# Tuning an antibody Fv against an RTX toxin-activating lysine-acyltransferase

The target is an RTX toxin-activating lysine-acyltransferase from Rhodobacterales.

Target sequence: MTDQKGTFPTVDAQTFASVMGQAVWLMAMSKDHRELPIKTVEELLSPAILLKQFRLYSQGKQPLAFVIWASVSDEIKARLDSGGKLQELTEWRSGANIVVVECISPLHPADTFIEKFMASAQEAQANA

Starting Fv, with heavy (H:) and light (L:) chains each numbered sequentially: VH: QITLKESGPTLVKPTQTLTLTCTVSGFDLSNATIHWIRQPPGKALEWLGVIKPDGEARYNAAFMSRLTITKDNSKNQVVLTMNNMDPVDTATYYCARTGHSMRTLAYWGQGTLVTVSS VL: DIQMTQSPSSLSASVGDRVTITCKASQDIIIFLAWYQQKPGKAPKLLIYDADERATGVPDRFSGSGYGTDFTFTISSLQPEDIATYFCQQNYDSPLTFGQGTKLEIK

In silico complex, binder last:
Amino acid sequence: MTDQKGTFPTVDAQTFASVMGQAVWLMAMSKDHRELPIKTVEELLSPAILLKQFRLYSQGKQPLAFVIWASVSDEIKARLDSGGKLQELTEWRSGANIVVVECISPLHPADTFIEKFMASAQEAQANA
Amino acid sequence: QITLKESGPTLVKPTQTLTLTCTVSGFDLSNATIHWIRQPPGKALEWLGVIKPDGEARYNAAFMSRLTITKDNSKNQVVLTMNNMDPVDTATYYCARTGHSMRTLAYWGQGTLVTVSS
Amino acid sequence: DIQMTQSPSSLSASVGDRVTITCKASQDIIIFLAWYQQKPGKAPKLLIYDADERATGVPDRFSGSGYGTDFTFTISSLQPEDIATYFCQQNYDSPLTFGQGTKLEIK
Repeated sequence: MTDQKGTFPTVDAQTFASVMGQAVWLMAMSKDHRELPIKTVEELLSPAILLKQFRLYSQGKQPLAFVIWASVSDEIKARLDSGGKLQELTEWRSGANIVVVECISPLHPADTFIEKFMASAQEAQANA
Repeated sequence: QITLKESGPTLVKPTQTLTLTCTVSGFDLSNATIHWIRQPPGKALEWLGVIKPDGEARYNAAFMSRLTITKDNSKNQVVLTMNNMDPVDTATYYCARTGHSMRTLAYWGQGTLVTVSS
Repeated sequence: DIQMTQSPSSLSASVGDRVTITCKASQDIIIFLAWYQQKPGKAPKLLIYDADERATGVPDRFSGSGYGTDFTFTISSLQPEDIATYFCQQNYDSPLTFGQGTKLEIK
């Protein structure tokens, strides 16, 4: 994913913290996410940020939505479609199926950002 | 290099059917979203419709009754068909591919002027 | 349909000037607005998408901002080659709709 107000060098701790802070800010505002245990940060946000498998939509410096995605095998896609979760870091890049794992969108319908993200992902595949 | 090029007749008589072909190269049409847009002389751009990677087309309601968009991935072609042409349909017709963001038109053909007159 | 209204419809400025064009949507479109440049007889060229993201190869003097219904396009220092018509486009919902354009001329 190359779009980004949040395109970051790998492993830069300050950049990682900034993206994490914005994602957590959105979670705190979200009815669907504010009650989740803090371990969600380690299990969901950290892998996404480390792998650069997220899209941050913003109004200037203010975050609006945080989309988390994975590129998975048919087997893993079937698990996710059945309500399961990614269990290992290697599963996030296990195949060619682009899936949205989570969308944190407290101010606007999540489907709006999911649709925009999936369209952009399809364009990247067409350009490959 | 991504390219799109519109081709077809430049003059059409009223009531006739316009058929324009957008020929593409430099990308996989089966994974791309292609729009048709027109611009009447001196006027704003008008969106006509779109064809999605899976072949599903959607149209502007203002043109829906007389507009068909199809494609042939193997020929790298997207085809616009517009029935019952009228002099008000005189315009430059463009095909465009999305990029950067959904429905943002990053790659445009050069356009083809279609004149509708007797 | 979402109506896009631009201001001004035309504008003259000197080389080096800061130029600002505005676009107003008839309903909330969040950030899903693009800006295009069109020179006479040519196809439009995408400059800005998602309100403030510069397209590949677009010079830094072009920028955009906005959220909701009110959007601004800015050329920080006008160059002679910037003579064109500029227009916005919402891509929030179908049908995609365009502003009527702002014709920019050099004094």

Every structure and binding outcome here is a computer prediction, and none has been measured in the lab.

## Step 1: L:F32V

Problem: The starting Fv has no reliable placement on the target, so the contacts of L:Phe32 in CDR-L1 are unknown. What happens when its ring gives way to a small, branched valine?

Solution: The predicted effect is negative, and the start remains the parent sequence, the best design so far. The variant's placement is also uncertain, so contacts cannot explain the drop.

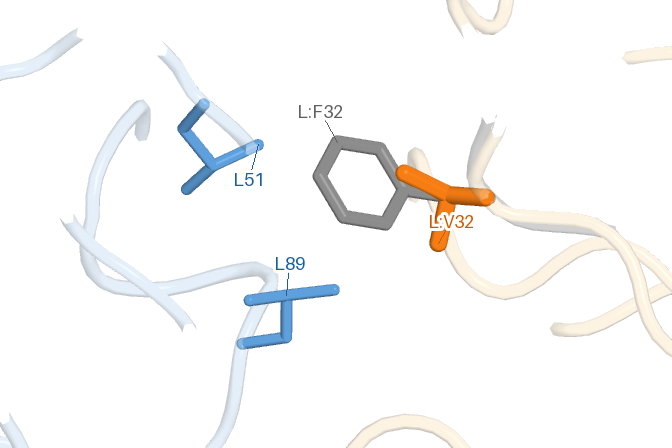
L:F32V with target Leu51 and Leu89, the old binder overlaid on the new pose (old side chain gray, new one orange, target residues blue). The close-ups each come from a single predicted structure, whose polar contacts are dashed; the text counts only contacts that most of the models share.

## Step 2: H:F27Y

Problem: H:Phe27 in CDR-H1 likewise has no known partners. Does adding a hydroxyl to its ring matter?

Solution: The predicted effect is neutral, and phenylalanine stays. This conservative swap leaves the binding mode unresolved.

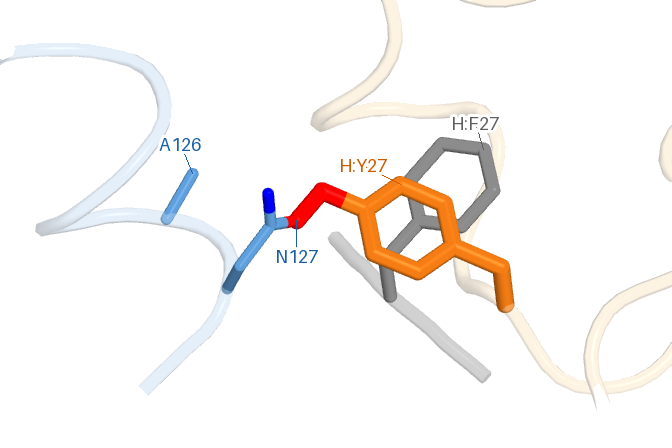
H:F27Y with target Ala126 and Asn127.

## Step 3: L:N91Y

Problem: L:Asn91 is a small polar residue in CDR-L3, its contacts undefined. How does a bulky tyrosine fare there?

Solution: Tyrosine has a negative predicted effect and is dropped. There is still no trustworthy complex to interpret.

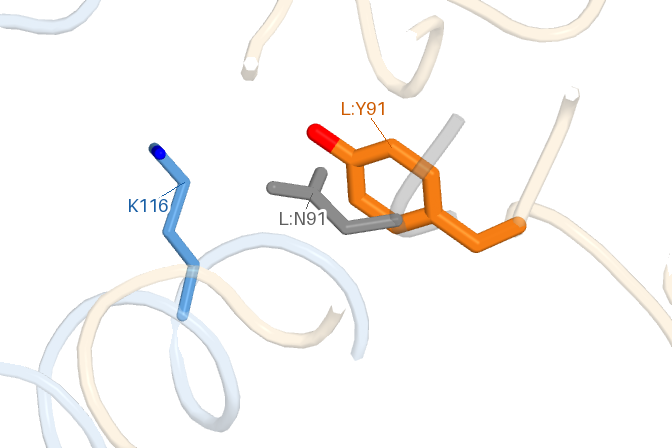
L:N91Y with target Lys116.

## Step 4: L:N91G

Problem: What if the same L:Asn91 loses its side chain altogether?

Solution: Again the predicted effect is negative, with no settled pose, and asparagine stays. Since both a larger and a smaller residue rank lower, its size or polarity may suit this loop.

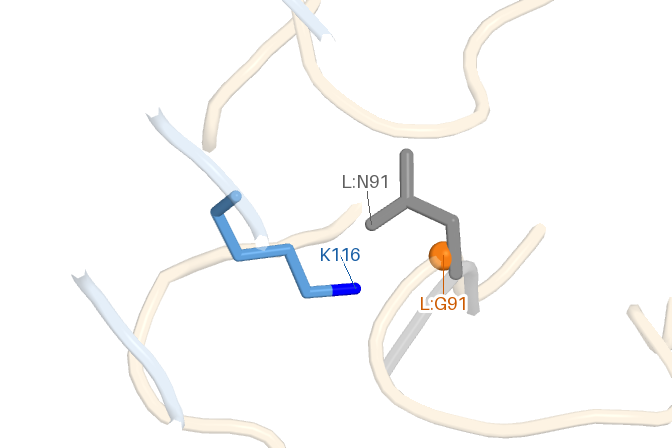
L:N91G with target Lys116.

## Step 5: L:Y49K

Problem: L:Tyr49 is a framework residue just before CDR-L2, with no assignable target contacts. What does a flexible, positively charged lysine do in its place?

Solution: The predicted effect is negative, leaving the parent sequence unchanged. Neither version docks convincingly, so the cause is unclear.

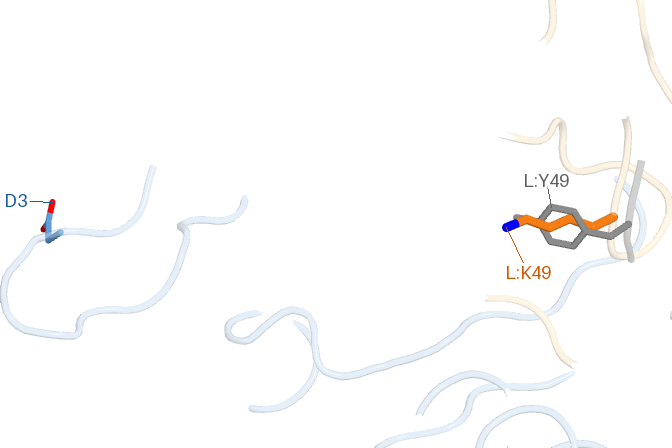
L:Y49K with target Asp3.

## Step 6: H:M102A

Problem: H:Met102, its partners also undetermined, puts a long hydrophobic side chain in CDR-H3. What follows from trimming it to alanine?

Solution: The predicted effect is positive, and H:M102A enters the parent sequence. The Fv now takes a defined pose, in which H:Ala102 rests against target Lys116 and hydrogen bonds to it through the binder's backbone. Methionine may have been too bulky to let the loop come this close.

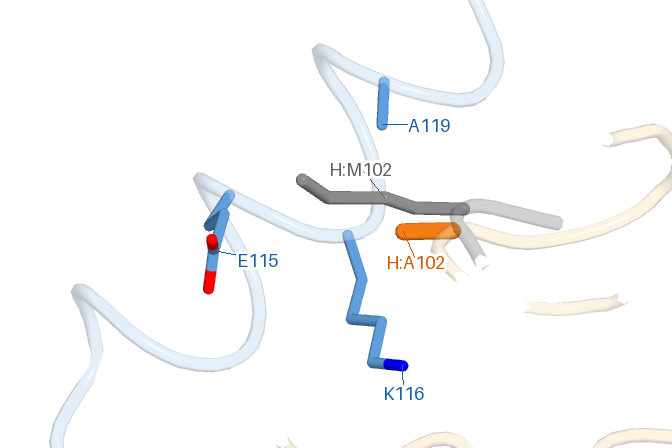
H:M102A with target Glu115, Lys116 and Ala119.

## Step 7: H:R103G

Problem: Next along CDR-H3, H:Arg103 forms a salt bridge with target Glu115 but also sits near the positive charge of target Lys116. How does glycine compare?

Solution: Glycine has a positive predicted effect and is carried forward. It makes no lasting target contact itself. Elsewhere, H:Asn31 comes to lie against target Gln125, while H:Ala102 loses its hydrogen bond to target Lys116. Relief from charge repulsion may outweigh the lost salt bridge, though glycine's flexibility could also contribute.

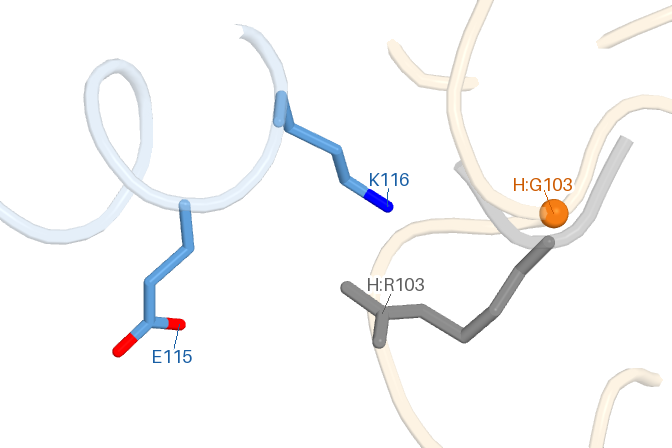
H:R103G with target Glu115 and Lys116.

## Step 8: L:F32D

Problem: In the current parent sequence, L:Phe32 nestles against target Thr112, Phe113 and Lys116. Aspartate is smaller and opposite in charge to that lysine. What does the exchange do?

Solution: The predicted effect is strongly negative, and the mutation is discarded. The Fv can no longer be placed reliably. This patch probably needs a broad nonpolar surface, which would also fit the result for valine in step 1.

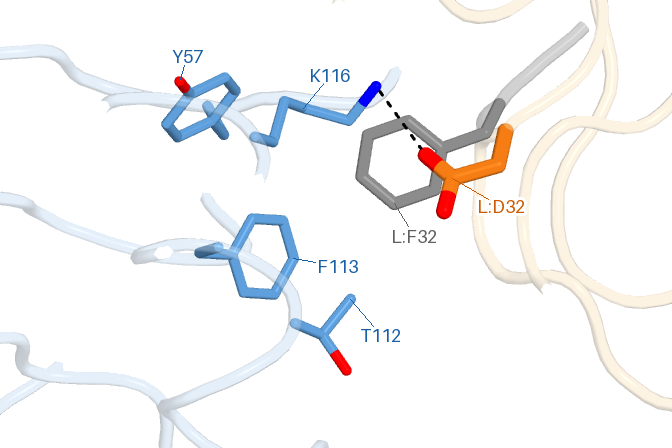
L:F32D with target Tyr57, Thr112, Phe113 and Lys116.

## Step 9: L:D50W

Problem: L:Asp50 in CDR-L2 makes a salt bridge with target Arg55. Aromatic rings can stack against arginine, so how does tryptophan perform?

Solution: Its predicted effect is strongly negative, so aspartate stays. The pose becomes uncertain. Losing the charge pair is a likely cause, but this mutation cannot separate that loss from the added bulk.

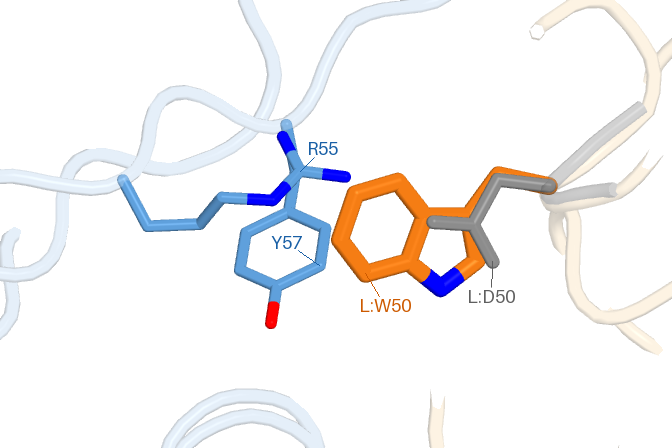
L:D50W with target Arg55 and Tyr57, the variant overlaid on the earlier design's pose.

## Step 10: H:T98N

Problem: H:Thr98 in CDR-H3 leans against target Glu123. What changes when asparagine, another small polar residue, replaces it?

Solution: The predicted effect is strongly positive, and H:T98N joins the parent sequence. H:Asn98 touches the same glutamate, while H:Ala102 regains its backbone hydrogen bond to target Lys116 and gives up its packing there. These modest shifts do not fully explain so large a gain. Threonine branches right beside the backbone, and removing that constraint may let the loop settle into a better shape.

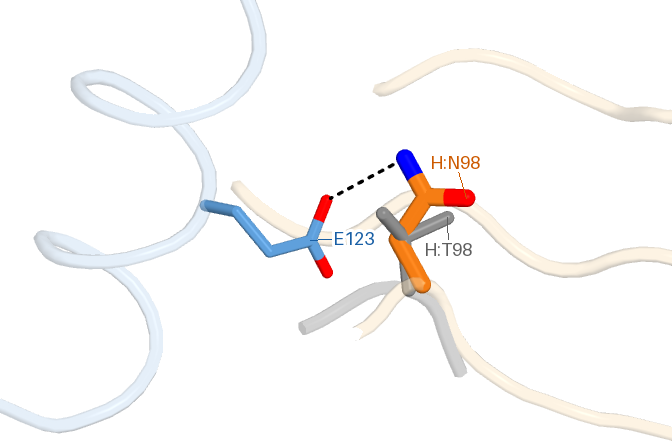
H:T98N with target Glu123.

## Step 11: H:A32R

Problem: H:Ala32 in CDR-H1 only grazes target Glu123 and Ala126. What comes of putting a long, positively charged arginine here?

Solution: A strongly negative predicted effect keeps it out of the parent sequence. H:Arg32 does form a salt bridge with target Glu123 and a hydrogen bond to target Asn127. In addition, H:Ala102 meets target Ala119, and the backbone of L:Tyr92 hydrogen bonds to target Lys116.

However, H:Asp28 loses both its backbone hydrogen bond and its packing with target Ala126, and H:Asn31 parts from target Gln125. The arginine probably pries CDR-H1 away from the end of the target helix, costing more than the new contacts return.

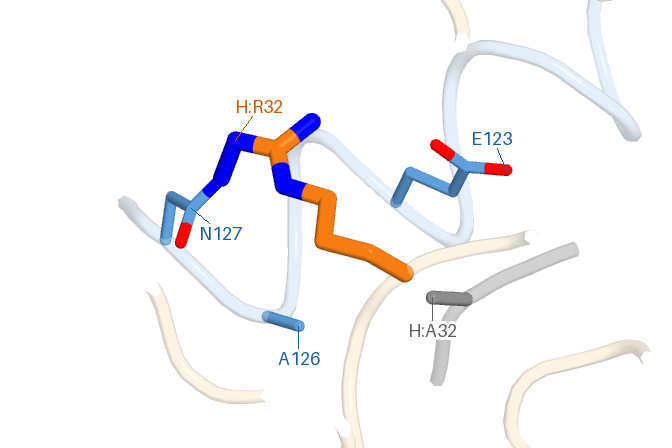
H:A32R with target Glu123, Ala126 and Asn127.

## Step 12: H:N31K

Problem: Neighboring H:Asn31 lies against target Gln125 and Ala126. Does the length and charge of lysine make a difference?

Solution: The predicted effect is neutral, and asparagine is retained. Lysine touches the same residues, suggesting that this contact does not depend on the amide.

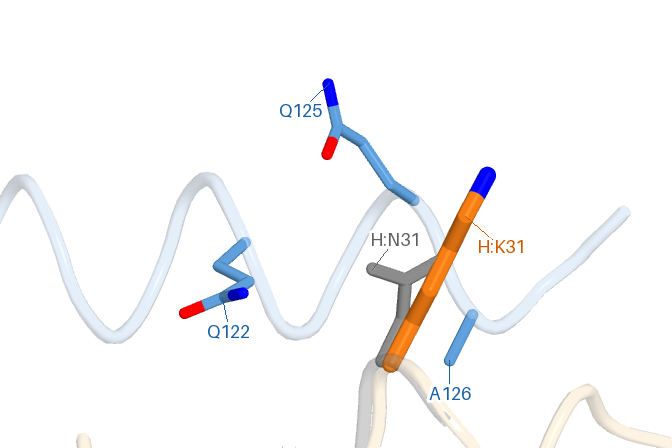
H:N31K with target Gln122, Gln125 and Ala126.

## Step 13: H:H100F

Problem: H:His100 in CDR-H3 uses its backbone to hydrogen bond with target Ser120. What if a nonpolar phenylalanine takes its place?

Solution: With an essentially neutral predicted effect, the parent sequence stands. H:Phe100 keeps the bond and adds contact with target Arg55. The backbone interaction, which either residue can supply, seems to matter more than the extra packing.

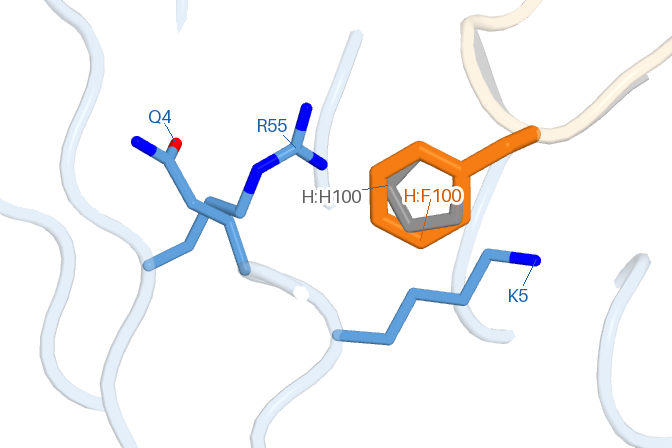
H:H100F with target Gln4, Lys5 and Arg55.

## Step 14: L:I30H

Problem: L:Ile30 in CDR-L1 sits against target His108 and Phe113. How does a histidine ring fare beside those rings?

Solution: The predicted effect is strongly negative, and isoleucine stays. The variant has no dependable pose. A flat, polar imidazole is probably a poor substitute for isoleucine's branched hydrocarbon on this patch.

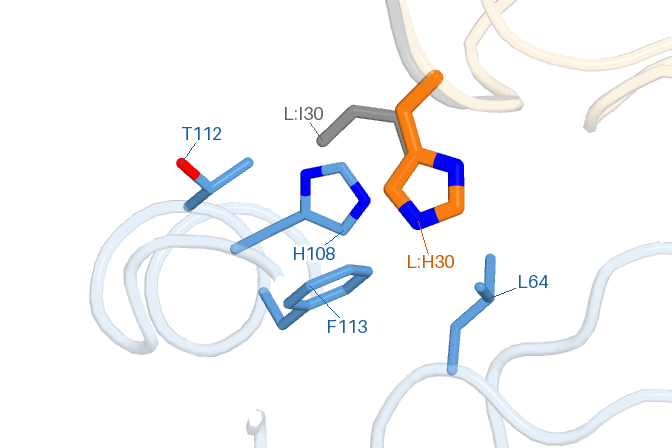
L:I30H with target Leu64, His108, Thr112 and Phe113, the variant overlaid on the earlier design's pose.

## Step 15: L:F32Y

Problem: L:Phe32 now contacts target Phe113 and Lys116. What happens with tyrosine, which keeps the ring and adds a hydroxyl?

Solution: Even this small addition has a strongly negative predicted effect, and it is not kept. The Fv adopts a different pose, with L:Tyr32 lying against target Arg55 and hydrogen bonding to the backbone of target Phe54 and Leu56. The original site may lack room or a partner for the hydroxyl. Together with valine and aspartate, this points to a need for a large, wholly nonpolar side chain.

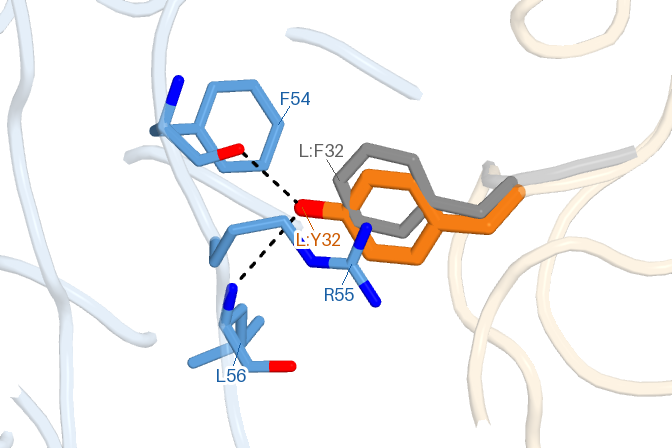
L:F32Y with target Phe54, Arg55 and Leu56, the old binder overlaid on the new pose.

## Step 16: H:D28V

Problem: H:Asp28 in CDR-H1 touches target Ala126, and their backbones share a hydrogen bond. What does an uncharged valine do here?

Solution: The predicted effect is neutral, so aspartate remains. Valine preserves both interactions, likely because neither requires the carboxylate.

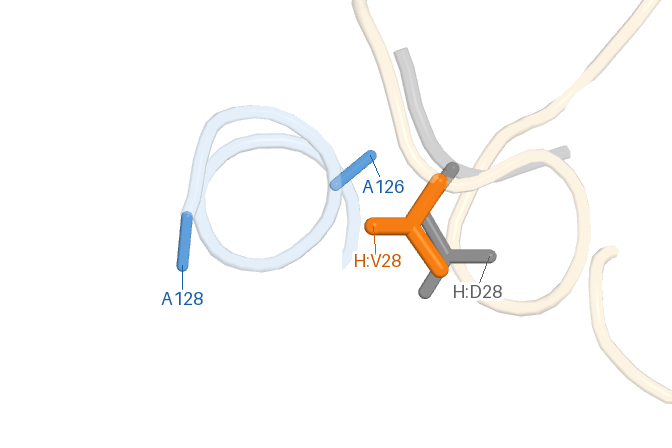
H:D28V with target Ala126 and Ala128.

## The design with H:M102A, H:R103G and H:T98N

The best design overall carries these three CDR-H3 mutations. It ranks far above the start in predicted binding, and its interface is modelled with confidence.

Final sequence: VH: QITLKESGPTLVKPTQTLTLTCTVSGFDLSNATIHWIRQPPGKALEWLGVIKPDGEARYNAAFMSRLTITKDNSKNQVVLTMNNMDPVDTATYYCARNGHSAGTLAYWGQGTLVTVSS VL: DIQMTQSPSSLSASVGDRVTITCKASQDIIIFLAWYQQKPGKAPKLLIYDADERATGVPDRFSGSGYGTDFTFTISSLQPEDIATYFCQQNYDSPLTFGQGTKLEIK

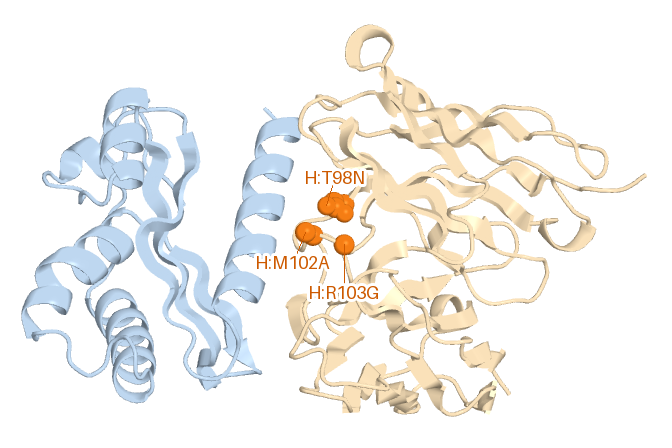
The whole final complex, with the target pale blue, the binder pale orange and the side chains that differ from the start as orange spheres.

## What this target wants from a binder

The predictions favor a CDR-H3 that fits closely along the target helix bearing Lys116, Ser120 and Glu123. That means asparagine at H:98 and small residues at H:102 and H:103, with the backbones of H:His100 and H:Ala102 supplying hydrogen bonds. Target Glu123 also takes a salt bridge from H:Arg97 and hydrogen bonds from H:Thr33, although no step tests those two positions.

Toward the end of that helix, the predictions favor a small H:Ala32, which appears to let CDR-H1 lie against target Gln125 and Ala126. There is more freedom at H:28 and H:31, as at H:100, where the replacements tried preserve the existing contacts.

On the light chain, they favor nonpolar L:Ile30 and L:Phe32 around target Phe113, acidic L:Asp50 opposite target Arg55, and L:Asn91, whose backbone hydrogen bonds to target Lys116. L:Tyr49 is also preferred to lysine, for reasons the contacts do not reveal.

The predictions disfavor polar groups against target Phe113, a bulky aromatic in place of the acid that pairs with target Arg55, and long side chains at H:32, H:102 or H:103, even when they offer a salt bridge.